# Side chains at an interface: a nanobody against dihydroneopterin aldolase

The target is bacterial 7,8-dihydroneopterin aldolase.

Target sequence: MSFDINISGIEAFGKHGIYQSEKNNEQKFLIDIFITIEKLREDNIDNTINYENLVDDSIALVQNESFDLIETLSQKIGKYIIEKYSNLEAFNLKYVKITIHKPETSLSNRTENISVTYHEQLK

Starting nanobody (both chains numbered sequentially): EVQLQASGGGLVQPGGSLRLSCAASGITFSKYDMSWYRQAPGKQREVVATIFAAGNTYYQDSVEGRFTISRDMAKNTVYLQMNSLKPEDTAVYFCNADSPFGSGKNYWGQGTQVTVSS

In silico complex, binder last:
């Protein structure tokens, strides 16, 4: 039995970008997490993923790291989720998609938003 | 009752080494992610290294290649070997156990101070 889990609009503050002001000052990022799991066991809270951890881990990675590219940030979040959840017996992680929005970009007077998506299909 | 007791902190010169230990009771390591976090004065607590329930590891970029997380299942103890220490590694280090499952069980130990200074 497969389930799609969506967590949208996670707010996090971090220092990502190529400009010195972005490396020195926090800006707001929005994170969307989409994952697909296949449950292997009966109905029990310990047979599914911890949704609070998905939120908290993504915020921590935005806050604790500093990258030039939000592509790198999205990949780091996705890879972390894959490493954390892909080797558990209670469920199979099948798909991960991470979107990072940068609403406070220097292009904001010419665009509404810039976002990057990392995704990976798992076996 | 779950208890996490961290130890092994101290004062060390730049380039030195320390080994932190976290003795755990009341948990089964195969069901928890075990992490070391650190918090420097005026900064938010950040993850340094994790050994996941399945046994694979994660390291923050700033410590990768210098720090090694490991666990001893027989002693129910998690270690952080810290080599090539730098002044920016100065912080209180905390041991954490976190369930990756929906019950959300999460436990913290007391901090141990690491100071890297000449």
């Amino acid at each position: 039995m497969s389930f799609d889990i969506n967590i949208s609009g996670i707010e996090a503050f971090g220092k990502h970008g190529i400009y010195q002001s972005e490396k020195n000052n926090e800006q707001k990022f929005l994170i969307d997490i989409f994952i697909t799991i296949e449950k292997l066991r009966e109905d029990n809270i310990d047979n599914t993923i911890n949704y609070e951890n998905l939120v908290d881990d993504s915020i921590a990675l935005v806050q604790n790291e500093s990258f030039d590219l939000i592509e790198t940030l999205s990949q780091k979040i996705g890879k972390y989720i894959i490493e954390k959840y892909s080797n558990l017996e209670a469920f199979n992680l099948k798909y991960v998609k991470i979107t990072i929005h940068k609403p406070e970009t220097s292009l904001s007077n010419r665009t509404e938003n810039i976002s990057v998506t990392y995704h990976e299909q798992l076996k | 009752e779950v208890q996490l007791q961290a130890s092994g902190g101290g004062l060390v010169q730049p380039g030195g080494s320390l080994r932190l230990s976290c003795a755990a009771s009341g948990i089964t390591f195969s069901k928890y992610d075990m992490s070391w976090y650190r918090q420097a004065p005026g900064k938010q607590r950040e993850v340094v290294a994790t050994i996941f329930a399945a046994g694979n590891t994660y390291y923050q970029d700033s410590v990768e290649g210098r720090f090694t997380i490991s666990r001893d299942m027989a002693k129910n103890t998690v270690y952080l070997q810290m080599n090539s220490l730098k002044p920016e590694d100065t912080a209180v280090y905390f041991c954490n156990a976190d369930s990756p499952f929906g019950s959300g069980k999460n436990y913290w130990g007391q901090g141990t101070q690491v100071t890297v200074s000449s």

All structures and binding effects here are computed predictions, not experimental findings.

## 1. Candidate P100K

Once P100K was adopted, the binder was predicted to hold the target more loosely. In CDR3, P100 had rested against target Y85 and L88 and shared a backbone hydrogen bond with target N50. The variant could not be placed reliably. Charged, flexible lysine may have suited those greasy neighbours poorly.

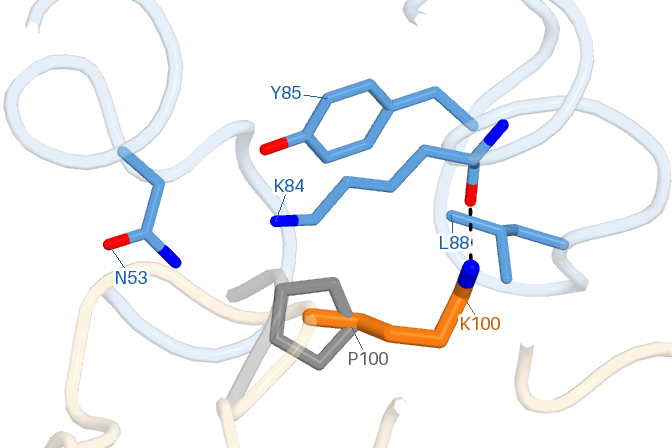
P100K near target N53, K84, Y85 and L88, with the old side chain gray, the new one orange and target residues blue. Here and below, any dashes link polar atoms that lie close in one sampled model; the text follows the consensus of the predictions, so the two can differ.

## 2. Candidate F52M, G102I

In predicted binding, F52M with G102I was inferior to the running best. F52 in CDR2 had lain against target Y80, E83 and K84, while G102 in CDR3 made backbone hydrogen bonds with target I45 and T48. The new binding mode was uncertain. Either losing the ring or crowding that close backbone approach could have been responsible.

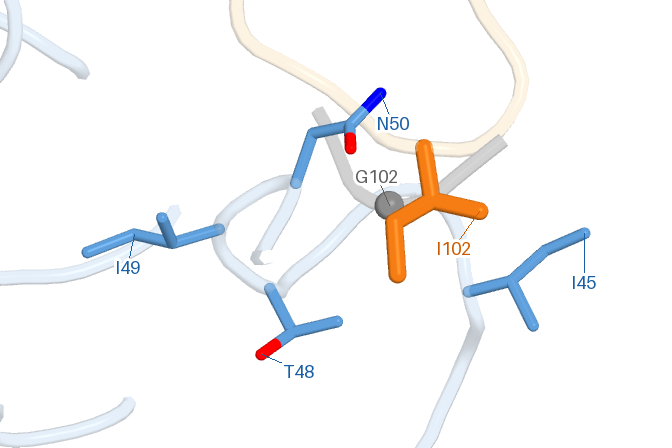
G102I beside target I45, T48, I49 and N50.

## 3. Candidate P100T, F101Q

The modelled affinity of the P100T, F101Q variant came out behind the running best. Next to P100 in CDR3, F101 had nestled among target D46, L88, A90 and F91. No dependable pose emerged. Polar glutamine seemed ill suited to this largely hydrophobic patch, although the two edits were not separated.

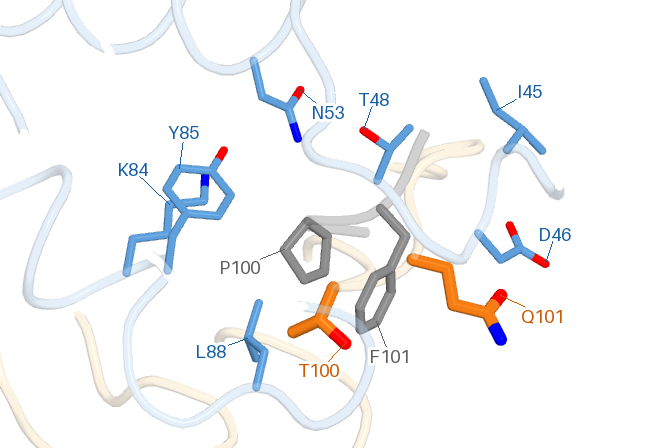
F101Q and P100T with target I45, D46, T48, N53, K84, Y85 and L88.

## 4. Candidate G104P

The predicted effect of G104P was weaker binding. G104 in CDR3 had only grazed target N50, so its contacts explained little, and the variant's placement was unclear. Proline may have restricted a backbone that needed glycine's freedom.

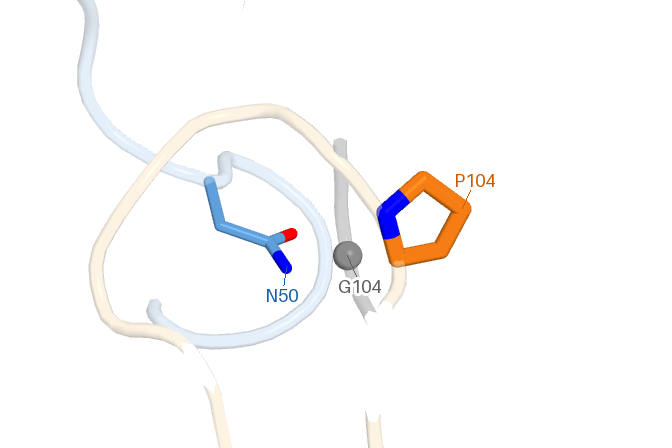
G104P near target N50.

## 5. Candidate D33E, S103T

Adding D33E and S103T was expected to make binding weaker. D33 in CDR1 had formed a salt bridge with target K84, and S103 in CDR3 a hydrogen bond with target D46. Both edits kept the chemistry but changed the shape, perhaps upsetting either pairing. Without a trustworthy pose, neither could be singled out.

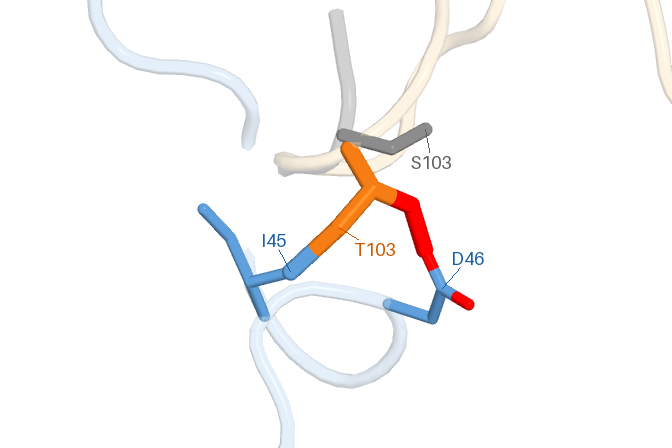
S103T beside target I45 and D46.

## 6. Candidate S99L

Introduced into the running best, S99L produced a predicted loss in binding. S99 in CDR3 had hydrogen-bonded to target N50 and N53 through its backbone, which leucine could also do in principle. The variant's position was unresolved, and any harm may have come through the loop's shape.

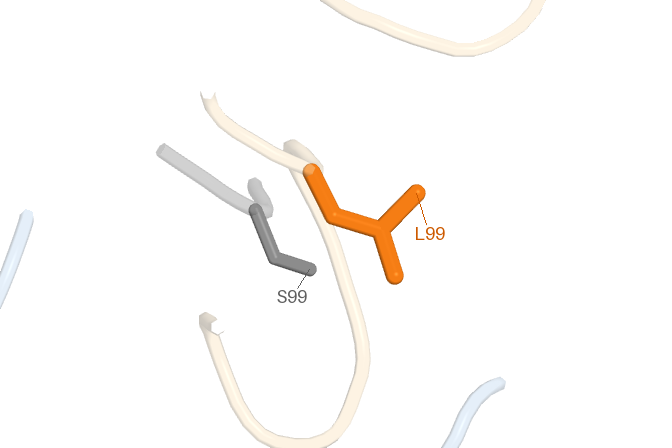
S99L, with no target residue close enough to be drawn.

## 7. Candidate Y58G

With Y58G adopted, the modelled binder gripped the target more loosely. Y58 in CDR2 had covered the target's helical residues L61 and Y80 and hydrogen-bonded to target E65. No convincing complex was obtained. Glycine removed the whole side chain, presumably leaving that surface uncovered.

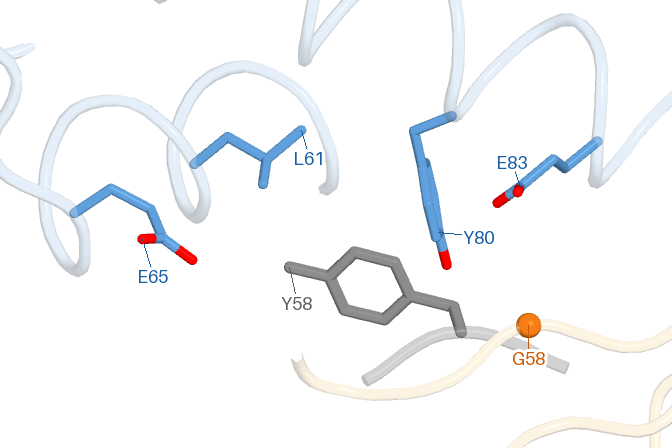
Y58G with target L61, E65, Y80 and E83.

## 8. Candidate A53R, S99A

In terms of predicted binding, A53R with S99A made the binder inferior to the running best. A53 in CDR2 had just brushed target L88, and S99 had bonded through its backbone. The variant's fit remained uncertain. Arginine may have been too bulky, or the serine may have supported CDR3.

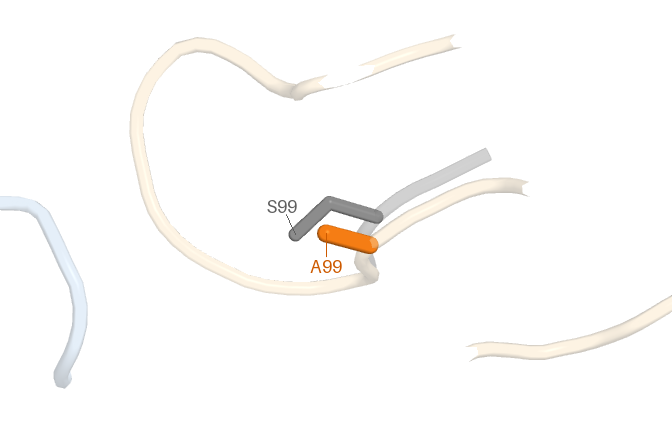
S99A, with no target residue near enough to show.

## 9. Candidate P100V

The computed affinity of the P100V variant came out behind the running best, with no reliable pose. Valine could in principle have met target Y85 and L88 as proline had. Since lysine had also lost ground, proline's shape may have mattered in this version of the loop.

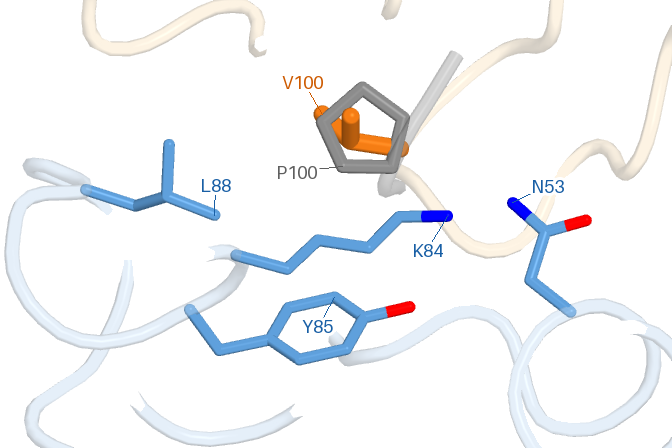
P100V near target N53, K84, Y85 and L88.

## 10. Candidate Y58F, P100T

The predicted effect of Y58F with P100T was stronger binding, and this candidate became the running best. Lacking the hydroxyl, F58 gave up the hydrogen bond to target E65, but kept target L61 and Y80 and added K76 and K79, whose long hydrocarbon stems can cradle a ring. T100 only skimmed target N53, K84 and Y85.

Elsewhere in the binder, N56 settled against target E83, Y59's backbone bonded to target K76, and Q60 bonded to target N64's backbone. Binder D98 lost its links to target N53 and K84, and S99 its bond to target N50. The interface seemed to shift toward CDR2, but neither edit alone could be credited.

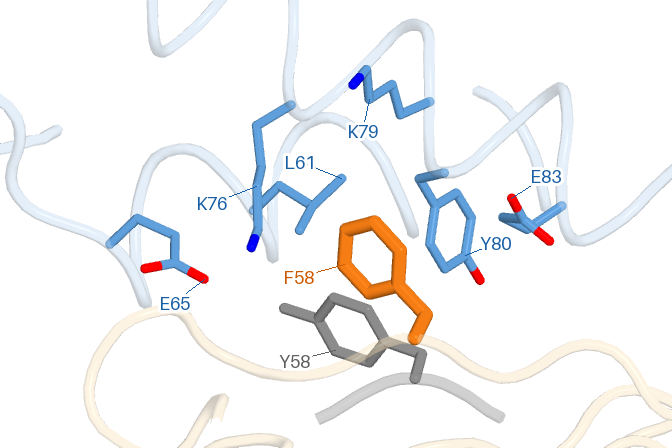
Y58F with target L61, E65, K76, K79, Y80 and E83.

## 11. Candidate F58R

Adding F58R was predicted to make binding far weaker. F58 had sat among target L61, K76, K79 and Y80, and the variant found no credible pose. Arginine probably paid both for removing the ring and for bringing positive charge near the lysines.

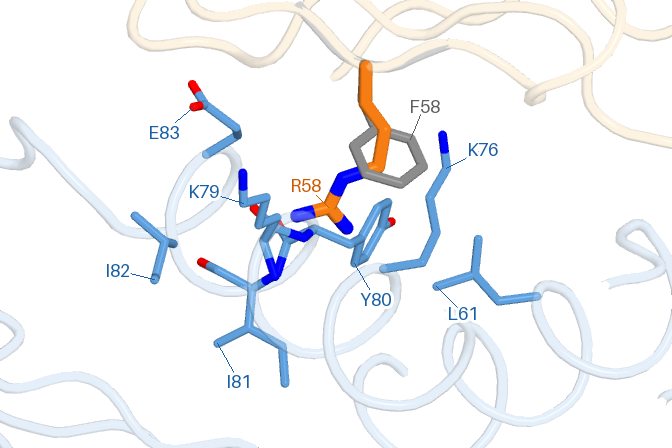
F58R laid onto the earlier design's pose, with target L61, K76, K79, Y80 and E83.

## 12. Candidate S103R

Introduced into the running best, S103R produced essentially no change in predicted binding and was not kept. Serine's hydrogen bond to target D46 gave way to arginine lying against target I45 and N50. The exchange apparently balanced out.

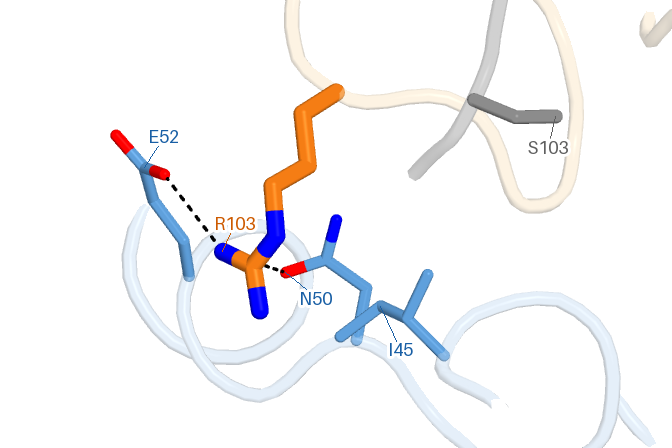
S103R, with the old binder laid onto the new pose, near target I45, N50 and E52.

## 13. Candidate N56P, F58L

Once N56P and F58L were adopted, the binder was expected to bind far more loosely. N56 in CDR2 had leaned on target E83 and hydrogen-bonded to its backbone. Proline could not reproduce that side-chain bond, and leucine lacked F58's flat face for target L61 and Y80. With the pose in doubt, either could have been the cause.

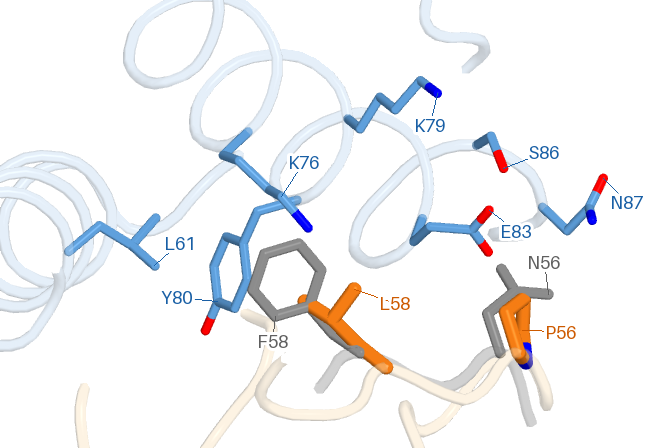
F58L and N56P with target L61, K76, K79, Y80, E83, S86 and N87.

## 14. Candidate F101V, S103R

In modelled binding, F101V with S103R was far inferior to the running best. F101 had contacted target D46, L88 and F91, and S103 had bonded to D46. The variant could not be positioned with confidence. Because S103R alone had been neutral, suspicion fell on valine, perhaps too short to reach the hydrophobic patch.

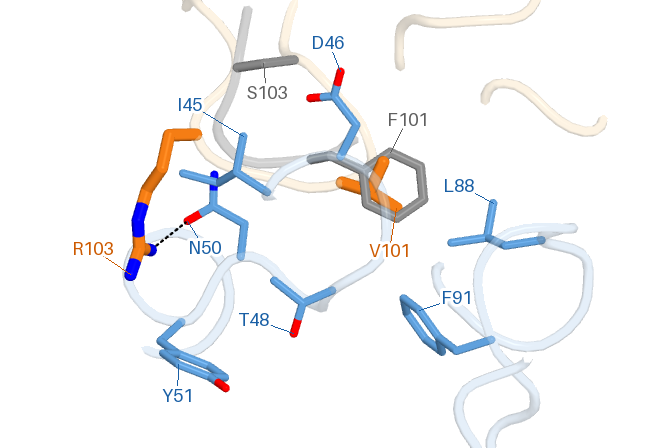
F101V and S103R with target I45, D46, T48, N50, Y51, L88 and F91.

## 15. Candidate D98R

The predicted affinity of the D98R variant came out far ahead, making it the running best. In CDR3, D98 had been left without a stable partner. R98 lay along target N53, hydrogen-bonded to it and formed a salt bridge with target D57. Arginine's reach and reversed charge apparently outweighed its closeness to the positive target K84.

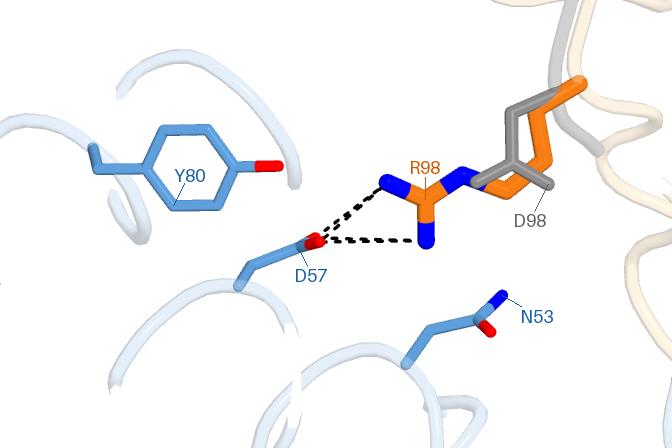
D98R with target N53, D57 and Y80.

## 16. Candidate F101L

The computed effect of F101L was stronger binding, and the edit was kept. In the design carrying R98, F101 had made only glancing contact with target D46. L101 tucked in among target N47, T48, I49, Y85, L88 and F91, and binder G102 gained a backbone hydrogen bond with target T48. Longer than valine and more pliable than phenylalanine, leucine plausibly fitted this pocket better.

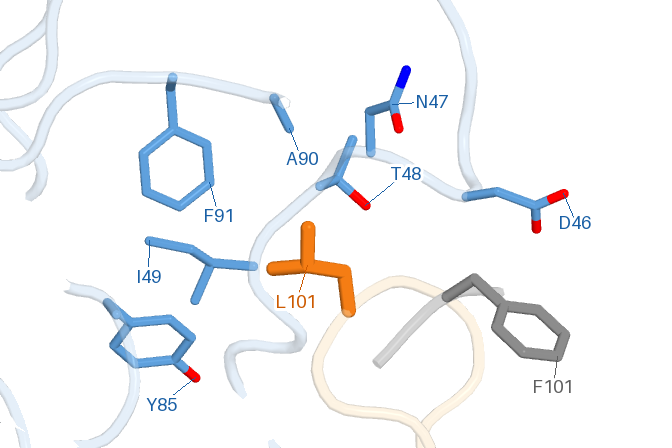
F101L, with the old binder laid onto the new pose, near target D46, N47, T48, I49, Y85, A90 and F91.

## What this target wants

The best design combined Y58F, D98R, P100T and F101L. Its predicted binding was far stronger than the starting nanobody's, and its interface was modelled with confidence.

Final sequence: EVQLQASGGGLVQPGGSLRLSCAASGITFSKYDMSWYRQAPGKQREVVATIFAAGNTFYQDSVEGRFTISRDMAKNTVYLQMNSLKPEDTAVYFCNARSTLGSGKNYWGQGTQVTVSS

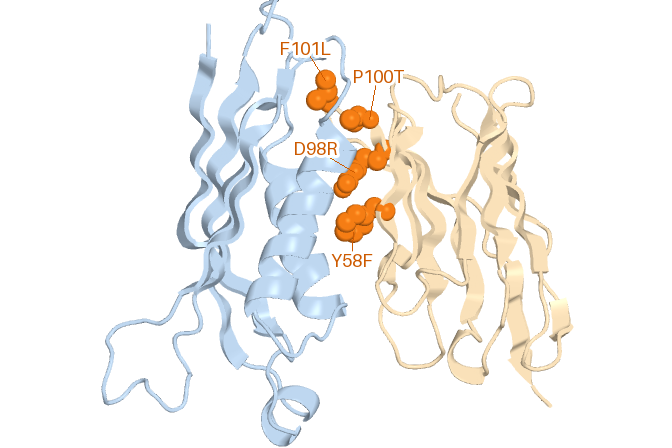
The final complex, with the target pale blue, the binder pale orange and side chains that differ from the start as orange spheres.

On the target's helices, the predictions favored an aromatic ring at binder position 58, against target L61, K76, K79 and Y80, and arginine at binder 98, paired with target D57. Binder F52, N56 and D33 were retained around target Y80, E83 and K84, supplying a ring, a hydrogen bond and a negative charge.

At the target's loops, they favored leucine at binder 101, reaching target I49, L88 and F91, with binder G102 bonding to the backbone of target T48. Binder 103 accepted serine or arginine, while threonine at 100 was favored only together with F58.

The predictions argued against glycine or arginine at binder 58, leucine at 99, lysine or valine replacing P100, and proline at 104. Short or polar side chains at 101 also looked unfavorable, though they were tried only alongside other edits.